Q: A phenylalanine sits beside an isoleucine at the end of a helix in the target, 4-hydroxy-4-methyl-2-oxoglutarate aldolase from Methanosphaera. How does a 91-residue minibinder meet that site? These are the sequences.

Target: MAKITPKSILKQNRKEKKITEKNLEQKASSDNVSDAMKNIFNISGVIEGIKPIDNSFKVVGRIRTAQTDSNDWGTLIKAIYECKEDEILFVKCSDDKKAVWGEMASTAALKNKLKATVIFGASRDTNEIKDLGYKVFSKTTRSNAGLPSYEGTIGEDIIIDDRIIKTGDLLIGDSDGVVIVSQDDVDTILKEVNNIKKFEDKCIKKLVDEDLNLDDILGI

Starting binder: MSKEIKELLEDLKELVEESKEDDEEFLKEAKKLIKEIQEAAKNDTKEAKFKIMRKTRKLARKIYFEIEDEDEELMAMFEYARMILKEVNKV

Predicted structure:
């Protein structure tokens, strides 16, 4: 009797592949990264209040920062062209009372090969952006926008909730939220994410394949 | 900085100074970081808070990579660093 198939062996080998920065988007979640930050540093890593405009949006990438007043959307137009390919534009707005990002900005960003735009503030044109497939995260949506001025900053450090956020930091965003890891911490956090995923996979396998209760599996 | 942070730092300092860890470069770097963190902890400014967090995260990373299975001493150092980070990041 044949005990195993070549395809079953290949599935096992794929499951054992190491999680790296390059495959983090496919292999892990913002939740895993937040858990790793809790385990190593006792912090959540979460940037509060940001959600994707479409729950299917998921992104991992290095950020380029921008900061603007919500009445100024022109700074972000300039910021598109200061981003490198595959970067995520991360924006801090003064408030969320005016949209700073919409369909035209998303079209331009997609053409310039940005990975996503993540806004601590407001966006608009939600349906049009979803149809483009460009990934946008924001605190909220609003119909009203300001002016195409250019009074903000690009590439400079920003502060949200007593956290310094720098160009080059790693961002993970999905339906559960946005987690940012300082660039100096990335290798350590990736190592811990691998440990977390191995532990979770082991626990789920025990739960499904063995007659064990989850509290016993976790030692609660 | 708070009394709790200063007490945790002194406990961590003593643990590192009495350590039997073979890696002398790790211990040297840990002692240096602890001194820098203690100096920053003398102030109550937002800049001091950021420095404490940054240097304590660096210390936590170094301990994390030093830990091998069932090393109780390094695990204790790690827990002190994590408790300091929790206290500094307290709302």
């Amino acid at each position: 009797m044949a005990k195993i198939t070549p395809k079953s062996i290949l599935k096992q080998n794929r499951k054992e592949k190491k999680i790296t920065e390059k495959n983090l988007e496919q292999k892990a979640s913002s939740d895993n990264v937040s858990d790793a930050m809790k385990n190593i540093f006792n912090i959540s890593g979460v940037i509060e209040g940001i959600k994707p405009i479409d729950n299917s949006f998921k992104v991992v990438g290095r950020i380029r920062t921008a900061q603007t007043d919500s009445n100024d959307w022109g700074t972000l137009i300039k910021a598109i062209y200061e981003c490198k390919e595959d970067e995520i534009l991360f924006v801090k707005c003064s408030d969320d009372k005016k949209a700073v990002w919409g369909e035209m900005a998303s079209t331009a960003a997609l053409k310039n090969k940005l990975k996503a735009t993540v806004i601590f503030g407001a966006s608009r044109d939600t349906n049009e952006i979803k149809d483009l497939g460009y990934k946008v995260f924001s605190k909220t949506t609003r119909s009203n926008a300001g002016l195409p001025s250019y009074e903000g900053t690009i590439g400079e450090d920003i502060i949200i909730d007593d956290r310094i956020i720098k160009t080059g930091d790693l961002l993970i965003g999905d339906s559960d939220g946005v987690v940012i890891v300082s660039q100096d911490d990335v290798d350590t956090i990736l190592k811990e994410v691998n440990n977390i995923k191995k532990f979770e996979d082991k626990c789920i396998k025990k739960l499904v394949d063995e007659d064990l209760n989850l509290d016993d599996i976790l030692g609660i | 900085m708070s009394k709790e942070i200063k007490e945790l730092l002194e406990d961590l300092k003593e643990l590192v100074e009495e350590s039997k860890e073979d890696d002398e470069e790790f211990l040297k770097e840990a002692k240096k970081l602890i001194k820098e963190i203690q100096e920053a902890a003398k102030n109550d400014t937002k800049e001091a808070k950021f420095k404490i967090m940054r240097k304590t995260r660096k210390l936590a990373r170094k301990i994390y990579f030093e830990i091998e299975d069932e090393d109780e001493e390094l695990m204790a150092m790690f827990e002190y660093a994590r408790m300091i980070l929790k206290e500094v990041n307290k709302v």

A: That residue is the target's Phe41, and the binder's third and fourth helices surround it with Arg57, Ala60, Arg61 and Leu85. The interface also takes in a target helix spanning Asp184 to Asn195 and a patch formed by Ile159, Asp162 and Ile164. All structures here are predicted, and every effect comes from comparing those predictions, with nothing measured.

Q: Each round starts from the parent sequence, the best design so far. What happens in round one, with binder aspartate 44 to asparagine and leucine 85 to threonine?

A: Computed binding goes down, so neither change is kept. Position 44, in a loop, has no steady contact with the target in either form. Thr85 still rests against the target's Phe41, as Leu85 does. The contacts do not explain the drop or show which change causes it.

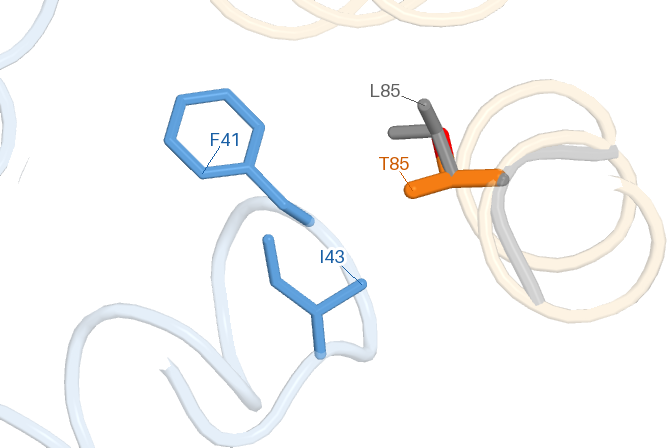
Leucine 85 to threonine near target Phe41 and Ile43, with the old binder laid onto the new pose, the old side chain gray, the new one orange and target residues blue. Dashes in these pictures mark polar contacts in a single prediction; the text counts only contacts that most of the models share.

Q: What about methionine 75 to glutamine?

A: It outperforms the start in silico and becomes the parent sequence. Neither side chain at this fourth-helix position contacts the target steadily, so the interface offers no explanation.

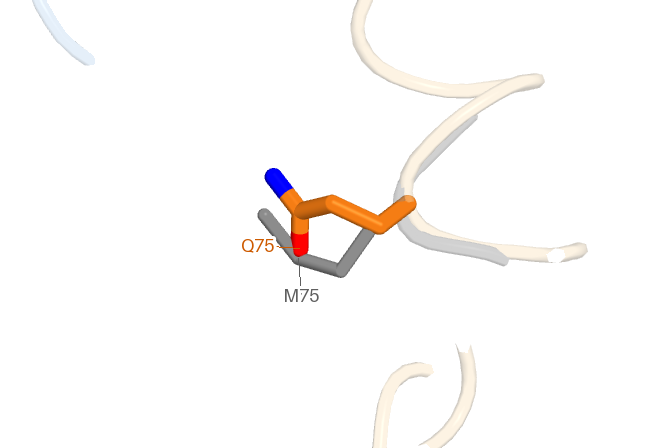
Methionine 75 to glutamine, with no target residue close enough to draw.

Q: Round three pairs methionine 53 to glutamine with phenylalanine 65 to glutamate, both in the third helix. How does that fare?

A: Predicted binding is improved, and both changes carry forward. Met53 grazes the target's Ile43, whereas Gln53 grazes its Asp162. Phe65 lies against the target's Thr188 and Lys191, while Glu65 forms a salt bridge with that lysine. Pairing opposite charges plausibly helps, but neither change can be credited alone.

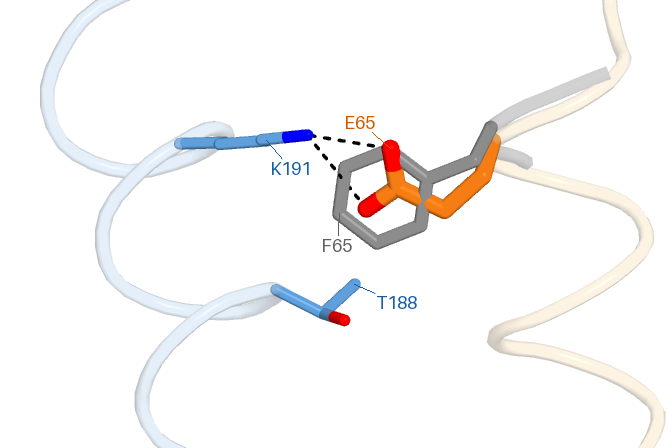
Phenylalanine 65 to glutamate, with target Thr188 and Lys191.

Q: And arginine 82 to leucine, in the fourth helix?

A: Computed binding goes down sharply, and Arg82 stays. The arginine hydrogen-bonds to the backbone of the target's Lys38 and Asn39, bonds to Asn42, and lies against Ile40 and Asn42. Leu82 touches Ile40 and Phe41 and keeps a backbone hydrogen bond to Asn42, but its side chain cannot donate hydrogen bonds, which probably accounts for much of the loss. Elsewhere, binder Arg61 loses its packing with Asp185, and binder Lys86 with Asn42.

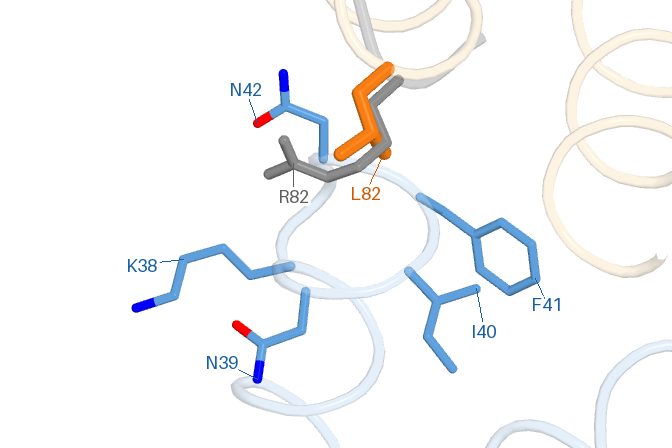
Arginine 82 to leucine, beside the target stretch from Lys38 to Asn42.

Q: What comes of glutamate 65 to glutamine together with lysine 86 to leucine?

A: Predicted binding is essentially unchanged, and the parent sequence stands. Gln65 gives up the salt bridge to the target's Lys191 and only brushes Thr188. Leu86, like the lysine, sits against the target's Asn42. The bridge may therefore be dispensable, unless the two changes offset each other.

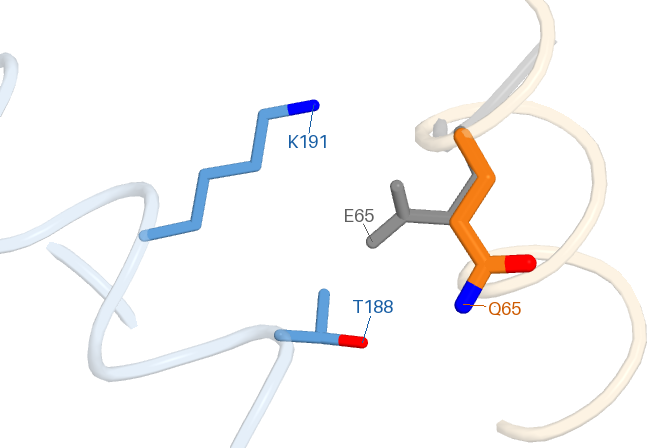
Glutamate 65 to glutamine, with target Thr188 and Lys191.

Q: How does arginine 82 to methionine do in round six?

A: It is expected to be a much weaker binder and is dropped. Met82 still lies along the target's Ile40 and Asn42, but the hydrogen bonds are gone. Binder Arg57 also loses its salt bridge to Asp185, and binder Arg61 its bond to the Asp184 backbone. Taken with leucine, this suggests that nonpolar contact cannot replace arginine's hydrogen bonding at the end of the target helix, where backbone carbonyls typically need partners.

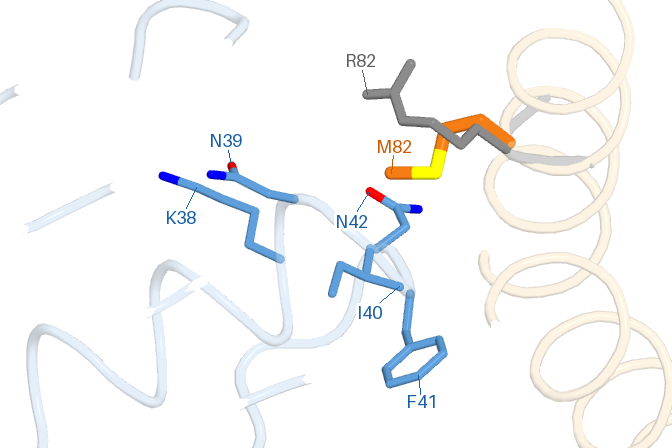
Arginine 82 to methionine near target Lys38 to Asn42, with the old binder laid onto the new pose.

Q: What does leucine 85 to glycine do?

A: It performs about level with the parent sequence in silico, and Leu85 is retained. Gly85 makes only glancing contact with the target's Phe41 and Ile43, so the leucine's packing against Phe41 appears to matter little. Lost bulk at this position is thus an unlikely explanation for round one.

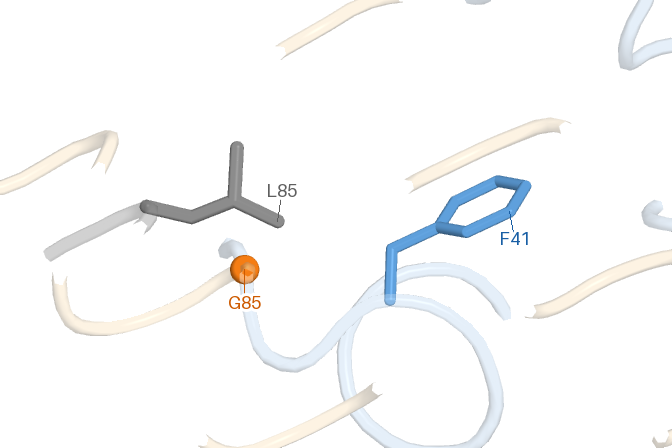
Leucine 85 to glycine, next to target Phe41.

Q: And phenylalanine 50 to methionine, in the third helix?

A: That change is predicted to weaken binding and is not kept. Phe50 covers the target's Ile159, Asp162 and Ile164, while Met50 reaches only the isoleucines. A broad, rigid ring probably fills this largely hydrophobic patch better than a flexible chain.

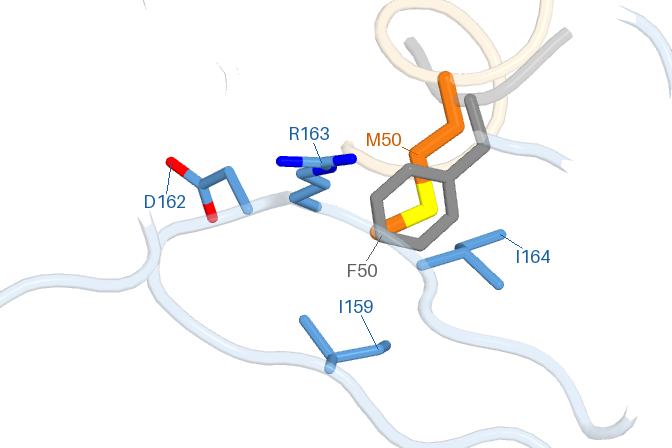
Phenylalanine 50 to methionine, with target Ile159, Asp162, Arg163 and Ile164.

Q: Round nine combines tyrosine 64 to lysine with lysine 86 to glutamine. What is the result?

A: The pair underperforms in silico, so the parent sequence holds. From the third helix, Tyr64 rests on the target's Ile40, Thr188 and Glu192 and hydrogen-bonds to Glu192 and Asn195. Lys64 retains only Ile40, and binder Arg61 loses its bond to the Asp184 backbone. Gln86 keeps the contact with the target's Asn42, making the tyrosine's removal the likelier cause.

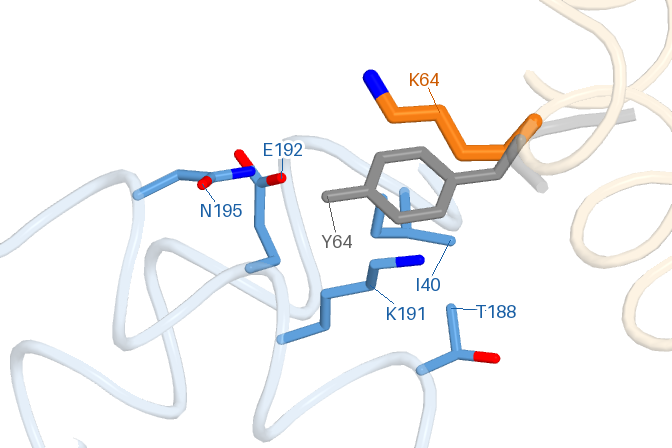
Tyrosine 64 to lysine, with target Ile40, Thr188, Lys191, Glu192 and Asn195.

Q: What about phenylalanine 78 to tyrosine, in the fourth helix?

A: Predicted binding is reduced, and Phe78 remains. Both rings touch the target's Ile40. Tyr78 adds a hydrogen bond to the backbone of Asn39, while the bond from binder Arg61 to the Asp184 backbone disappears. The new bond may not repay the cost of stripping water from a hydroxyl, though the contacts leave the cause uncertain.

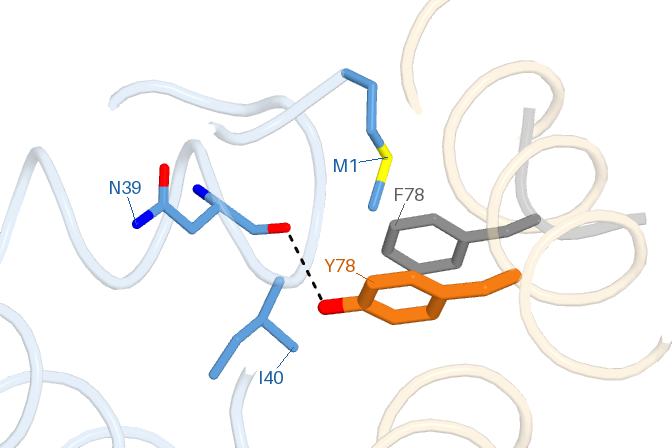
Phenylalanine 78 to tyrosine, with target Met1, Asn39 and Ile40.

Q: How does asparagine 89 to tyrosine turn out?

A: Computed binding goes up, and Tyr89 joins the parent sequence. Near the end of the fourth helix, both residues lie against the target's Ile43, and an aromatic ring plausibly suits that hydrophobic side chain better than a small amide. Binder Arg61 loses its bond to the Asp184 backbone here too, so that loss need not be costly.

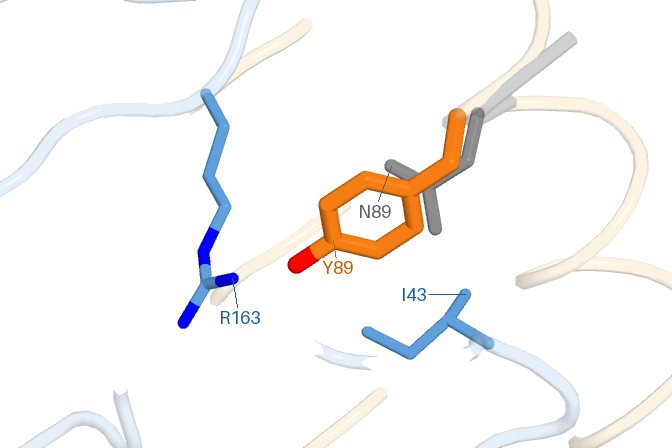
Asparagine 89 to tyrosine, with target Ile43 and Arg163.

Q: Round twelve brings threonine 45 to serine and tyrosine 89 to arginine. What follows?

A: This variant is expected to be a weaker binder and is set aside. Loop position 45 makes no steady target contact either way. Arg89 still touches the target's Ile43, and binder Arg82 gains contact with Asn39, but binder Gln53 loses the hydrogen bond it makes to the Asp162 backbone in the parent sequence. A positive charge near the target's Arg163 might be unfavorable, although the two changes are not separated.

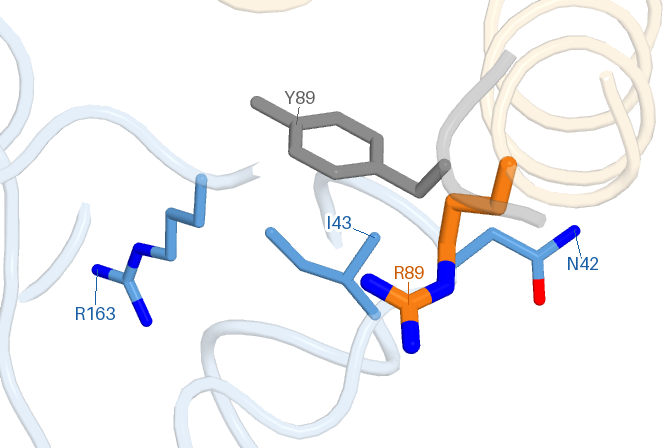
Tyrosine 89 to arginine, with target Asn42, Ile43 and Arg163.

Q: And phenylalanine 50 to isoleucine with glutamine 53 to asparagine?

A: Predicted binding is greatly reduced, and both are discarded. Ile50 keeps the target's Ile164 but loses Ile159 and Asp162, and the shorter Asn53 no longer bonds to the Asp162 backbone. Binder Lys49 also stops packing against Asp162, and binder Arg57 loses a hydrogen bond to Ser182. Both new side chains seem to lack reach, but their shares of the loss are unknown.

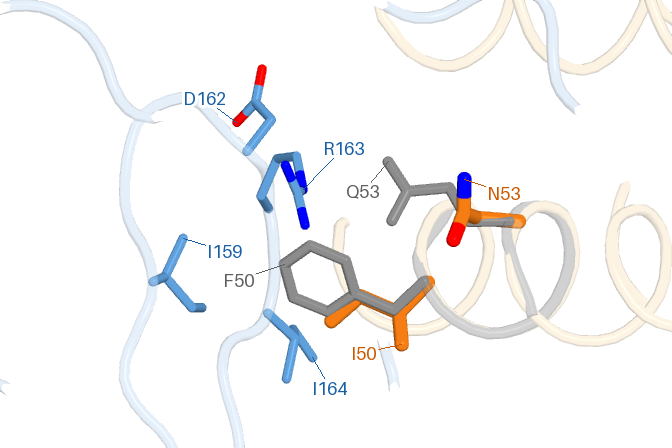
Phenylalanine 50 to isoleucine and glutamine 53 to asparagine, with target Ile159, Asp162, Arg163 and Ile164.

Q: What does lysine 86 to glutamine do by itself?

A: Computed binding stays about the same, so Lys86 is kept. Either residue rests against the target's Asn42. This supports the inference that round nine's drop comes from replacing Tyr64.

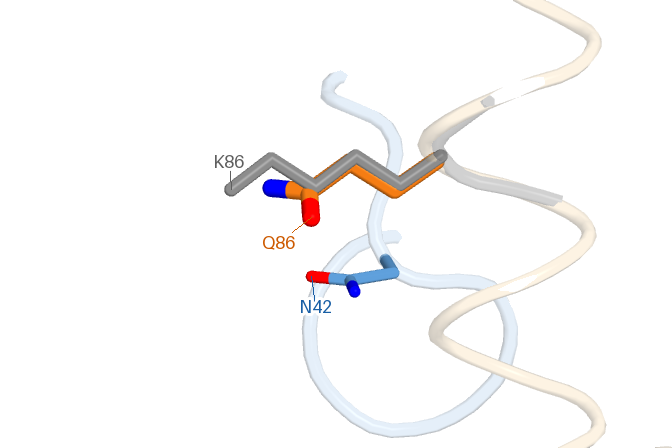
Lysine 86 to glutamine, beside target Asn42.

Q: How about glutamine 75 to lysine?

A: It is predicted to have little effect on binding, and Gln75 stays. Neither residue engages the target steadily, which fits the lack of response to an added charge.

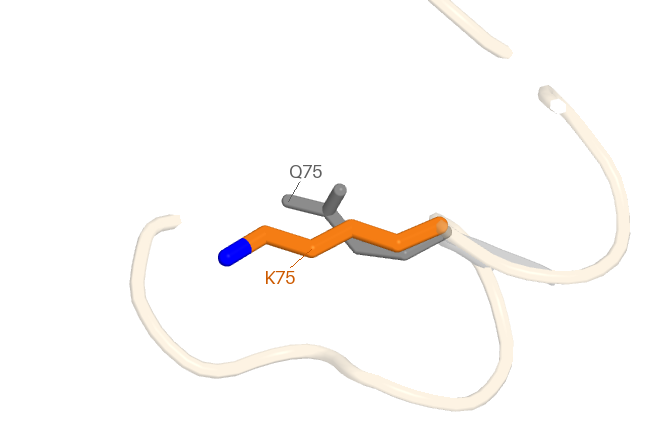
Glutamine 75 to lysine, with no target residue near enough to show.

Q: What happens with arginine 61 to tyrosine, in the third helix?

A: It underperforms by a wide margin in silico and is not adopted. Arg61 lies across the target's Phe41, Asp184, Asp185 and Thr188 and forms a salt bridge with Asp185. Tyr61 touches only Thr188. Its binder neighbors lose contacts too: Arg57 with Ser182, Ala60 with Phe41, and Tyr64 with Thr188. A neutral ring cannot pair with the aspartate's charge, and its bulk may unsettle the helix's fit.

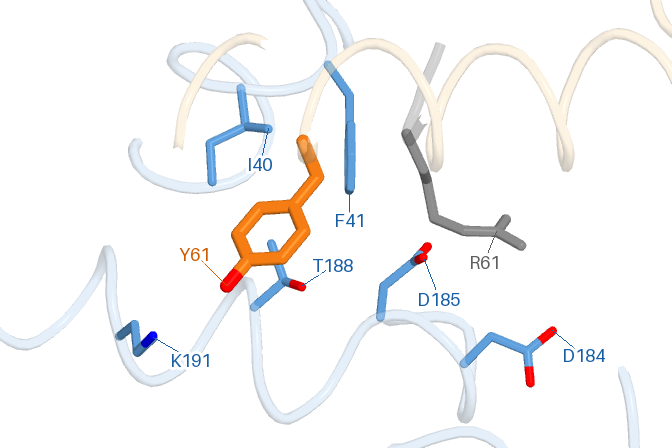
Arginine 61 to tyrosine, with target Ile40, Phe41, Asp184, Asp185, Thr188 and Lys191.

Q: Which design comes out best overall?

A: The one from round eleven, carrying methionine 53 to glutamine, phenylalanine 65 to glutamate, methionine 75 to glutamine and asparagine 89 to tyrosine. It is expected to be a much stronger binder than the start, and its interface is predicted with confidence. In this model, Glu65 hydrogen-bonds to the target's Thr188 instead of pairing with Lys191.

Final binder: MSKEIKELLEDLKELVEESKEDDEEFLKEAKKLIKEIQEAAKNDTKEAKFKIQRKTRKLARKIYEEIEDEDEELQAMFEYARMILKEVYKV

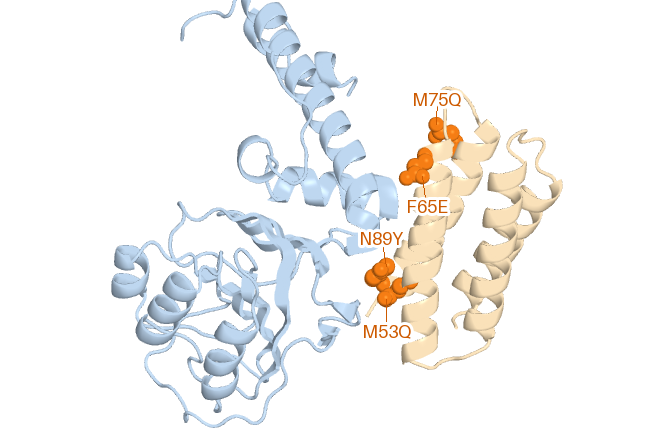
The whole final complex, with the target pale blue, the binder pale orange and side chains that differ from the start as orange spheres.

Q: So what does this target want from a binder?

A: The predictions favor arginine at binder position 61, spanning the target's Phe41 and Asp185, and at 82, hydrogen-bonding to the backbone of Lys38 and Asn39. They favor aromatic rings against the target's isoleucines: Phe50 on Ile159 and Ile164, Phe78 on Ile40, Tyr89 on Ile43, and Tyr64 reaching from Ile40 to Glu192 and Asn195. Gln53 and Glu65 are favored as a pair, and position 75 does well with glutamine or lysine. Position 86 is tolerant, and 85 accepts glycine.

They argue most strongly against leucine or methionine at 82, tyrosine at 61, and shortening 50 and 53 together. They also disfavor methionine at 50, tyrosine at 78 and, with less certainty, lysine at 64 or arginine at 89.